# Reading a minibinder interface on a DUF2203 protein

The starting design is a 63-residue helical minibinder that rests its second and third helices against a DUF2203 family protein from Chthonomonadetes.

Target: MKPWSTPKERTMPAFRKYFTLEEARAWLPELRARFQRIHSLYAELHQLRAAFEAAQRVIHGNGSRPKDTGFEARAQELTEILRGIMEAGIEVKDVGRGLVDFPYLMDGHEVFLCWELSEDDIRYWHPIDAGYAGRVPLDG

Starting design: SMTPKEKEFWKEMNELIDELHKAPPSEAQAVALRMFELIMTSGLDLSGESLLYITSTIIEKFQ

This is the structural model for those sequences.
């Protein structure tokens, strides 16, 4: 008889991948560009929507919805950029700060390498359940 | 009026939105990925308004 039947791994979410420190650091230039683009697209789309709604209040149902404003393309781009970050296995924790966690194995234990846009490099980690406030320097 | 395919999409998407709102932080991204998968596999030509609504809902969960 096994002393224990099966591990409880199925009841816990598995990360899509684990990064090395080098892999995570290599992502940073791309993440900067992507978060900057997300922020720009998000603001532009909401401004365009607000302007359309204001114009609609003046026009009584003449029903001209312009298809050529670039709104559709921007919405699709925003969606694809965010999806791409998450599908790469990067955990997005705060979009406005560009705060992400990279799943990482430290001596066989699951932790997060933690980074945000204001930081020049990945210099911190934290336990899965501790979050940003529990960050520990990688060097000591 | 919506087609039957569109009605099914929004039924499923609205359930995922409810799941997202209820999800603890550790589970929220898994739900968001299921929402993206539904978009990609629906076979629908979703409007920009629909895409912005769905994507904004996801972004707001991660603020």
């Amino acid at each position: 008889m096994k002393p224990w039947s099966t591990p409880k791994e199925r009841t816990m979410p598995a990360f899509r991948k684990y990064f090395t420190l080098e892999e995570a650091r290599a992502w940073l230039p791309e993440l900067r560009a992507r978060f900057q683009r997300i922020h720009s697209l998000y603001a532009e789309l909401h401004q365009l929507r607000a302007a359309f709604e204001a114009a609609q209040r003046v026009i009584h149902g003449n029903g001209s919805r312009p298809k050529d404003t670039g709104f559709e393309a921007r919405a699709q781009e925003l969606t694809e950029i965010l999806r791409g970050i998450m599908e790469a296995g990067i955990e997005v924790k705060d979009v406005g700060r560009g705060l992400v966690d990279f799943p990482y194995l430290m001596d066989g234990h699951e932790v997060f390498l933690c980074w945000e846009l204001s930081e020049d490099d990945i210099r911190y980690w934290h336990p899965i359940d501790a979050g940003y406030a529990g960050r520990v320097p990688l060097d000591g | 009026s919506m087609t039957p395919k569109e009605k099914e999409f929004w039924k499923e998407m609205n359930e995922l939105i409810d799941e997202l709102h209820k999800a603890p932080p550790s589970e929220a991204q898994a739900v968001a990925l299921r929402m993206f998968e539904l978009i990609m596999t629906s076979g629908l030509d979703l409007s920009g308004e629909s895409l912005l609504y769905i994507t904004s809902t996801i972004i707001e969960k991660f603020q």

From the binder's helix 2, Q29, L33, F36 and M40 cover the target's surface from T79 to V92. From helix 3, L52, T55, I58 and I59 meet a largely hydrophobic patch that includes the target's L45, F71, L78 and L82. In the binder's tail, F62 forms a backbone hydrogen bond with target V95.

All structures and outcomes here come from a model, so they are plausible predictions that no experiment has checked. Each round makes a swap in the working design, the best so far, and is judged against it.

## 1. S56G

Problem: What happens when a serine in the binder's helix 3 becomes glycine?

Solution: The result is a large predicted gain. S56 hydrogen-bonds to target H46, whereas G56 only grazes target Y42. The binder resettles, adding contacts from its A32, L52 and T55 to the target's M86, Y42 and T79, respectively. Removing the side chain probably permits a closer fit worth more than the hydrogen bond. S56G joins the working design.

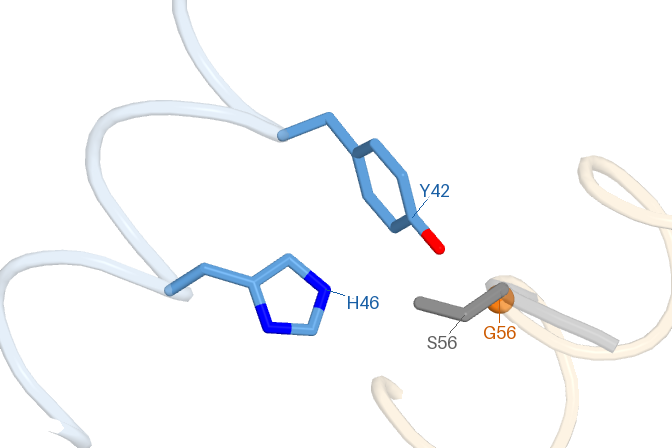
S56G near target Y42 and H46, with the old side chain in gray, the new in orange and target residues in blue. Throughout, dashed lines are the polar contacts of just the one model drawn; the text goes by what most predictions agree on, which may be fewer bonds.

## 2. F62L

Problem: Can leucine replace the phenylalanine in the binder's tail?

Solution: The calculation strongly disfavors it. F62 lies against target M86, V92 and K93 and bonds to the V95 backbone. The variant docks differently, with L62 against target F71 and E72. In this sequence, the smaller side chain may hold the tail less securely.

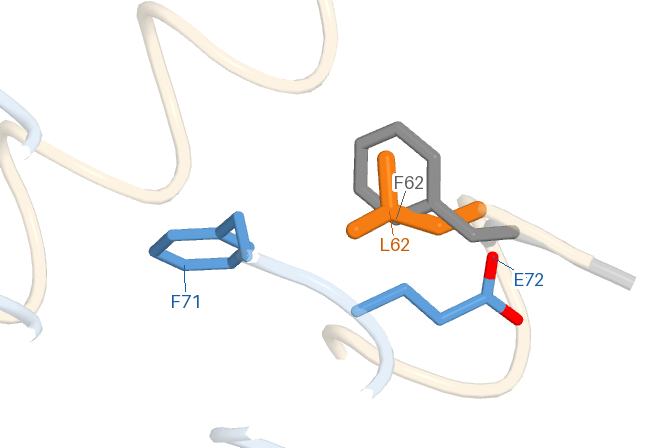
F62L with target F71 and E72, the old binder overlaid on the new pose.

## 3. S47V

Problem: How does valine fare in the loop before the binder's helix 3?

Solution: It is predicted to be very harmful. S47 only brushes target E72, while V47, in a different binding mode, brushes target R10. Such faint contacts explain little, though branched valine may suit the turn less well.

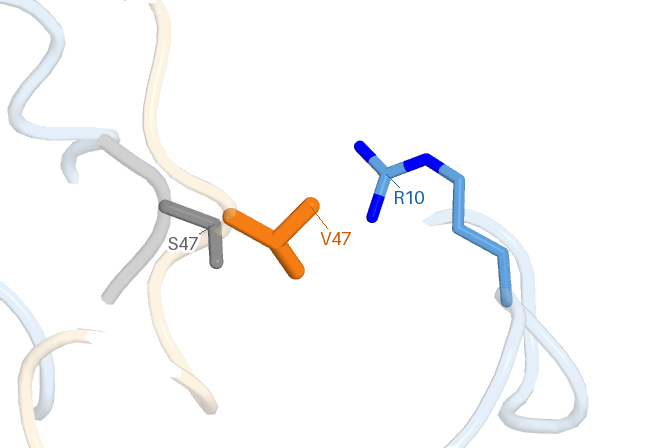
S47V with target R10, the old binder overlaid on the new pose.

## 4. F62W

Problem: What does a larger ring do at binder position 62?

Solution: F62W is a much poorer predicted binder. The model finds no reliable placement for it, leaving no new contacts to interpret. Tryptophan may be too bulky for the site F62 occupies beside target M86, V92 and K93.

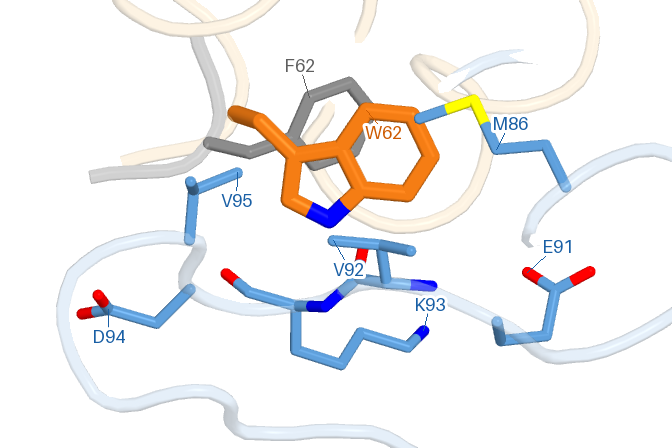
F62W overlaid on the earlier pose, with target M86 and E91 through V95.

## 5. Q29I

Problem: Can isoleucine stand in for glutamine in the binder's helix 2?

Solution: The swap brings a large predicted loss. Q29 touches target M86 and E91 and hydrogen-bonds to the backbone of I90 and V92. Isoleucine's side chain cannot make those bonds, which likely helped locate the helix, and the binder relocates with I29 against target F71.

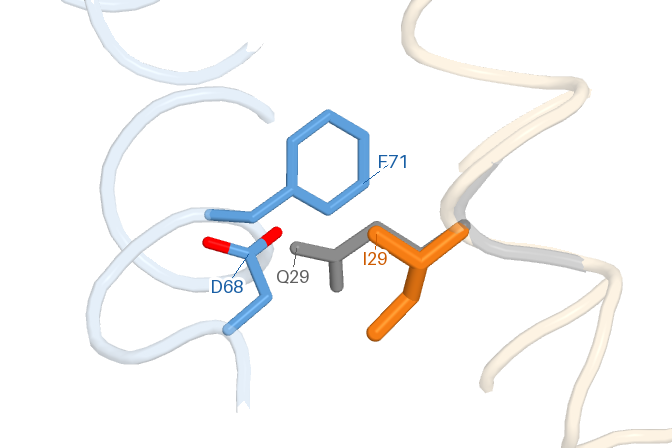
Q29I with target D68 and F71, the old binder overlaid on the new pose.

## 6. I58M

Problem: Does methionine suit position 58 of the binder's helix 3?

Solution: It is predicted to be strongly deleterious. I58 rests on target L82, but M58 meets target F71 in another arrangement. Both residues are hydrophobic, so isoleucine's compact, branched shape may be what matters.

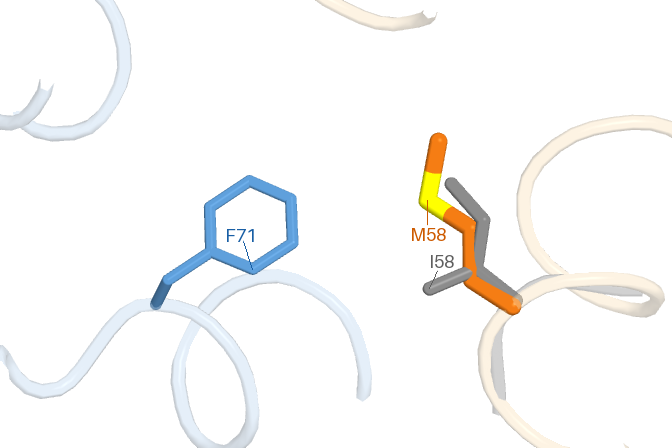
I58M with target F71, the old binder overlaid on the new pose.

## 7. L51A

Problem: What follows from trimming a leucine early in the binder's helix 3?

Solution: A far poorer predicted binder emerges. L51 covers target A75 and Q76, whereas A51 makes no lasting contact and the binder slips. Alanine is presumably too short to bridge the gap.

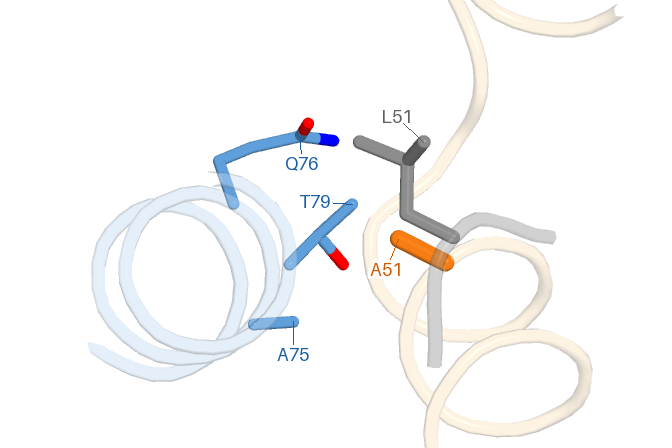
L51A with target A75, Q76 and T79.

## 8. E27Y

Problem: How does tyrosine fare just before the binder's helix 2?

Solution: The calculation heavily disfavors it. E27 only skims target K8, and Y27 has no consistent partner in the altered docking. The negative charge may be useful, but the contacts do not account for so large an effect.

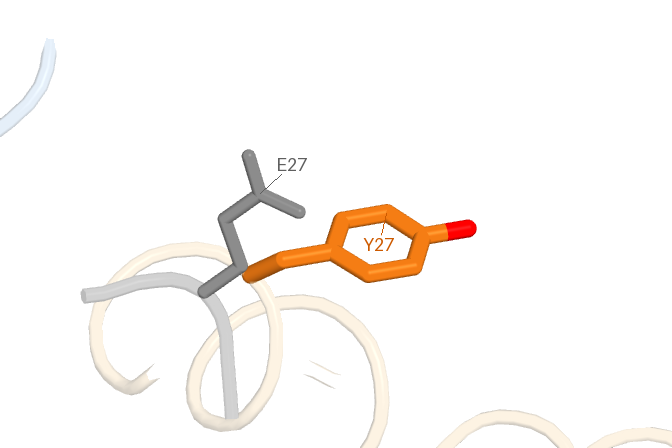
E27Y, the old binder overlaid on the new pose, with no target residue near enough to draw.

## 9. L33M

Problem: Is methionine interchangeable with leucine in the binder's helix 2?

Solution: L33M is predicted to be very harmful. L33 sits against target M86 and E87, while M33 lands on target F52 and F71 as the binder reorients. The flexible chain may fit the original site less well, or favor this aromatic patch.

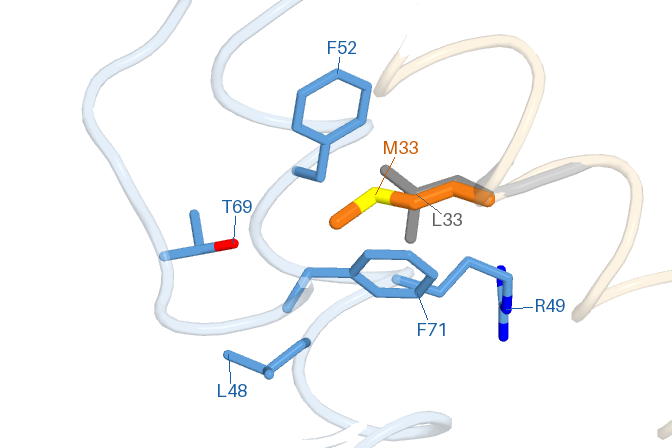
L33M with target L48, R49, F52, T69 and F71, the old binder overlaid on the new pose.

## 10. E49K

Problem: What does reversing a charge in the binder's helix 3 do?

Solution: It causes a large predicted loss. The binder's E49 forms a salt bridge with the target's R49 and lies against target R65. K49 merely grazes target F71, plausibly because both arginines repel its positive charge.

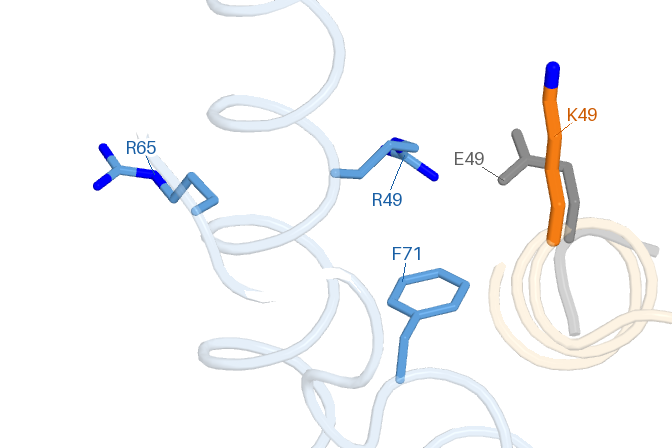
E49K with target R49, R65 and F71.

## 11. F62Q

Problem: How does a polar amide fare at binder position 62?

Solution: It is predicted to be highly deleterious, and the model cannot settle on a complex. Glutamine is probably a poor substitute for the nonpolar surface that F62 offers target M86 and V92.

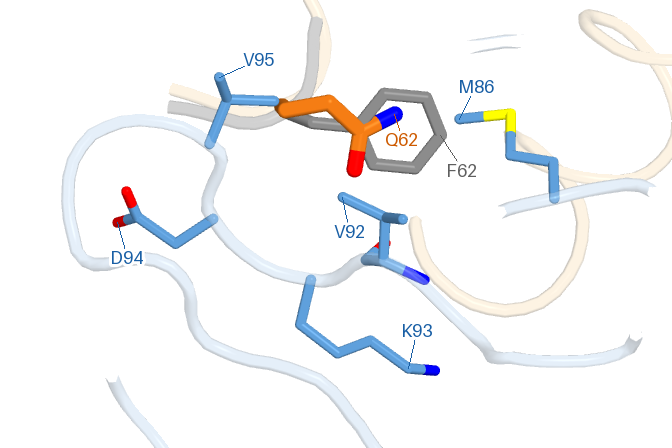
F62Q overlaid on the earlier pose, with target M86 and V92 through V95.

## 12. E60G

Problem: What happens with glycine late in the binder's helix 3?

Solution: This variant is a much poorer predicted binder. E60 hydrogen-bonds to target Y42, while G60 has no stable partner and the binder docks differently. Glycine removes that bond and may also loosen the helix end.

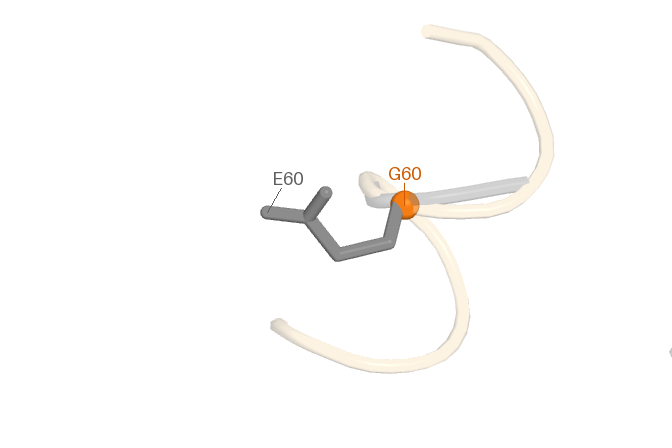
E60G, the old binder overlaid on the new pose, with no target residue near enough to draw.

## 13. L33F

Problem: Does an aromatic ring suit binder position 33?

Solution: The calculation strongly disfavors it. F33 leaves leucine's site at target M86 and E87 for target L48, R49, F52 and F71. This resembles the move with methionine, suggesting that hydrophobicity alone cannot keep the helix in place.

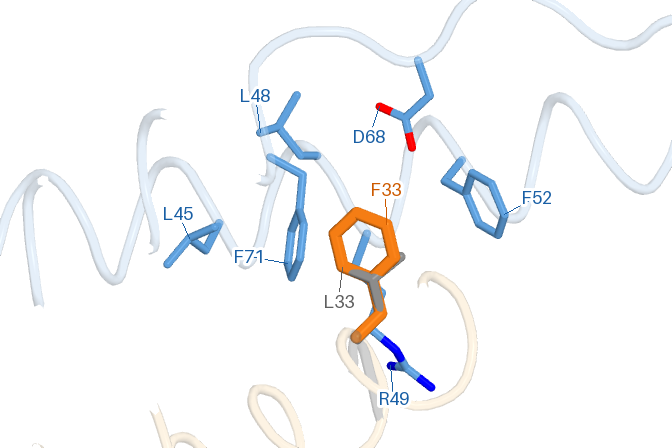
L33F with target L45, L48, R49, F52, D68 and F71, the old binder overlaid on the new pose.

## 14. L33P

Problem: What does proline do at the same binder position?

Solution: It is predicted to be very harmful, with no trustworthy docking. Proline lacks the backbone hydrogen-bond donor that a helix needs, so it probably distorts helix 2 besides giving up leucine's fit against target M86 and E87.

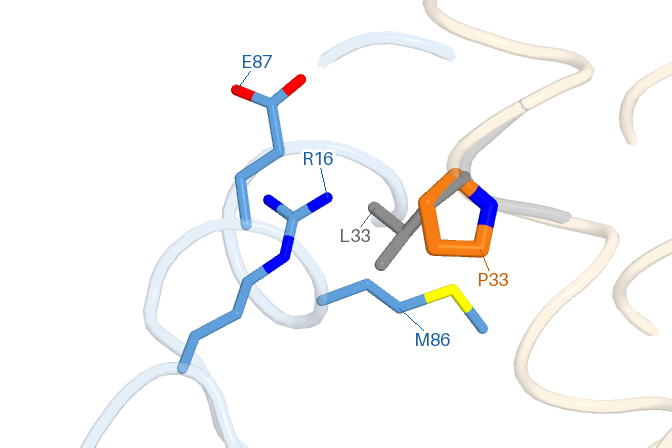
L33P overlaid on the earlier pose, with target R16, M86 and E87.

## 15. L52V

Problem: Can valine replace leucine at position 52 of the binder's helix 3?

Solution: The outcome is a large predicted loss. L52 nestles among target Y42, L45, R49 and F71, whereas V52 holds no persistent contact. The binder moves, and its A32 parts from target M86. Valine likely lacks the reach for this pocket.

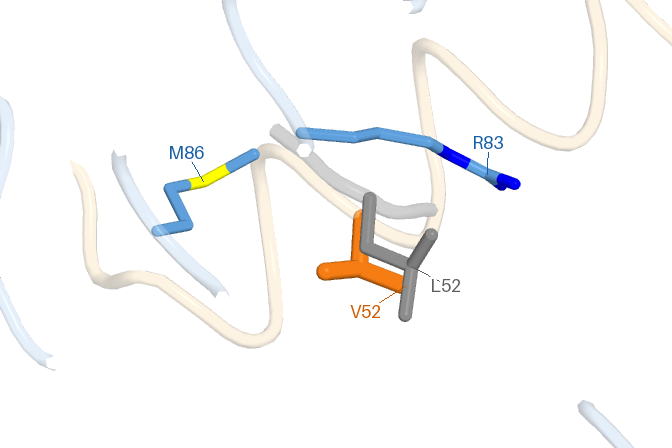
L52V with target R83 and M86, the old binder overlaid on the new pose.

## 16. M40K

Problem: How does lysine fare in place of methionine in the binder's helix 2?

Solution: It is predicted to be beneficial. M40 leans on target R83, while K40 only lightly touches target R83 and E87. A charged side chain may suit this polar edge, although no salt bridge appears and the contacts leave the gain unexplained. M40K joins the working design.

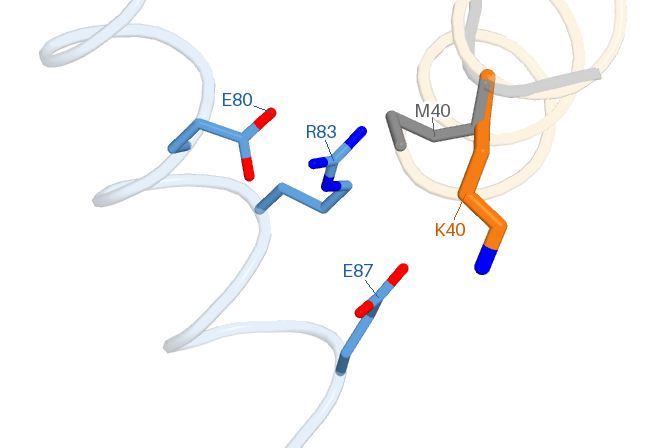
M40K with target E80, R83 and E87.

## 17. F62L

Problem: What does leucine at binder position 62 do with K40 present?

Solution: It is now predicted to be neutral. L62 trades phenylalanine's contacts with target M86 and K93 for one with V95, keeping the V92 contact and the backbone bond to V95. Elsewhere, binder E49 loses its salt bridge to target R65. Only M40K separates this variant from that of round 2, so K40 may steady the docking enough to tolerate leucine. The working design keeps F62.

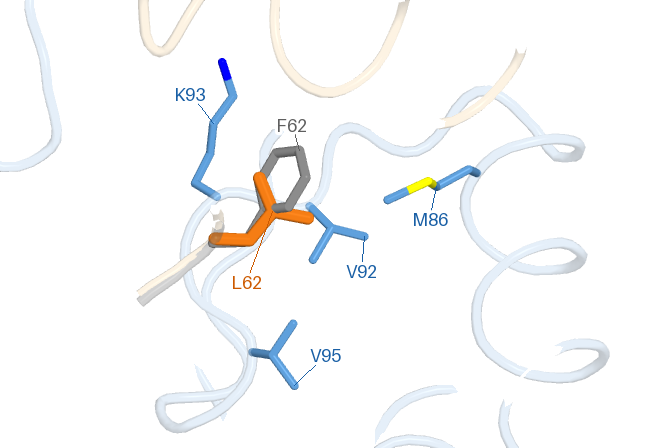
F62L with target M86, V92, K93 and V95.

## What the target wants

The best design is S56G+M40K, a far better predicted binder than the start, with a confidently modelled interface.

Final design: SMTPKEKEFWKEMNELIDELHKAPPSEAQAVALRMFELIKTSGLDLSGESLLYITGTIIEKFQ

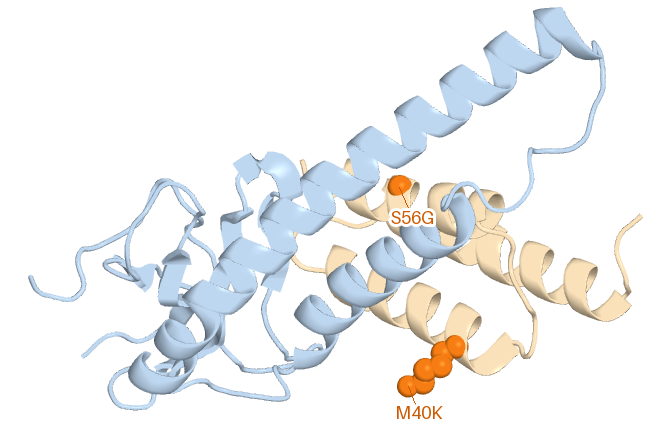
The final complex, with the target in pale blue, the binder in pale orange and the changed side chains as orange spheres.

The predictions favor a closely fitted hydrophobic core: binder L33 at target M86, L51 at A75 and Q76, L52 between Y42 and F71, and I58 at L82. Binder F36, T55 and I59 also cover the target's central helix, though they go untested. At binder position 62, phenylalanine is favored beside target V92, with leucine tolerated only alongside K40.

Around that core, the calculation favors binder Q29 bonding to the target's backbone, E49 facing its arginines and E60 reaching its Y42. It prefers glycine to serine at binder position 56 and lysine to methionine at 40.

It disfavors shortening binder L51 or L52, reshaping L33 or I58, removing the polar anchors, and placing tryptophan or glutamine at 62. Even the binder's peripheral E27 and S47 deserve care, since the swaps tried there are predicted to upset the whole docking.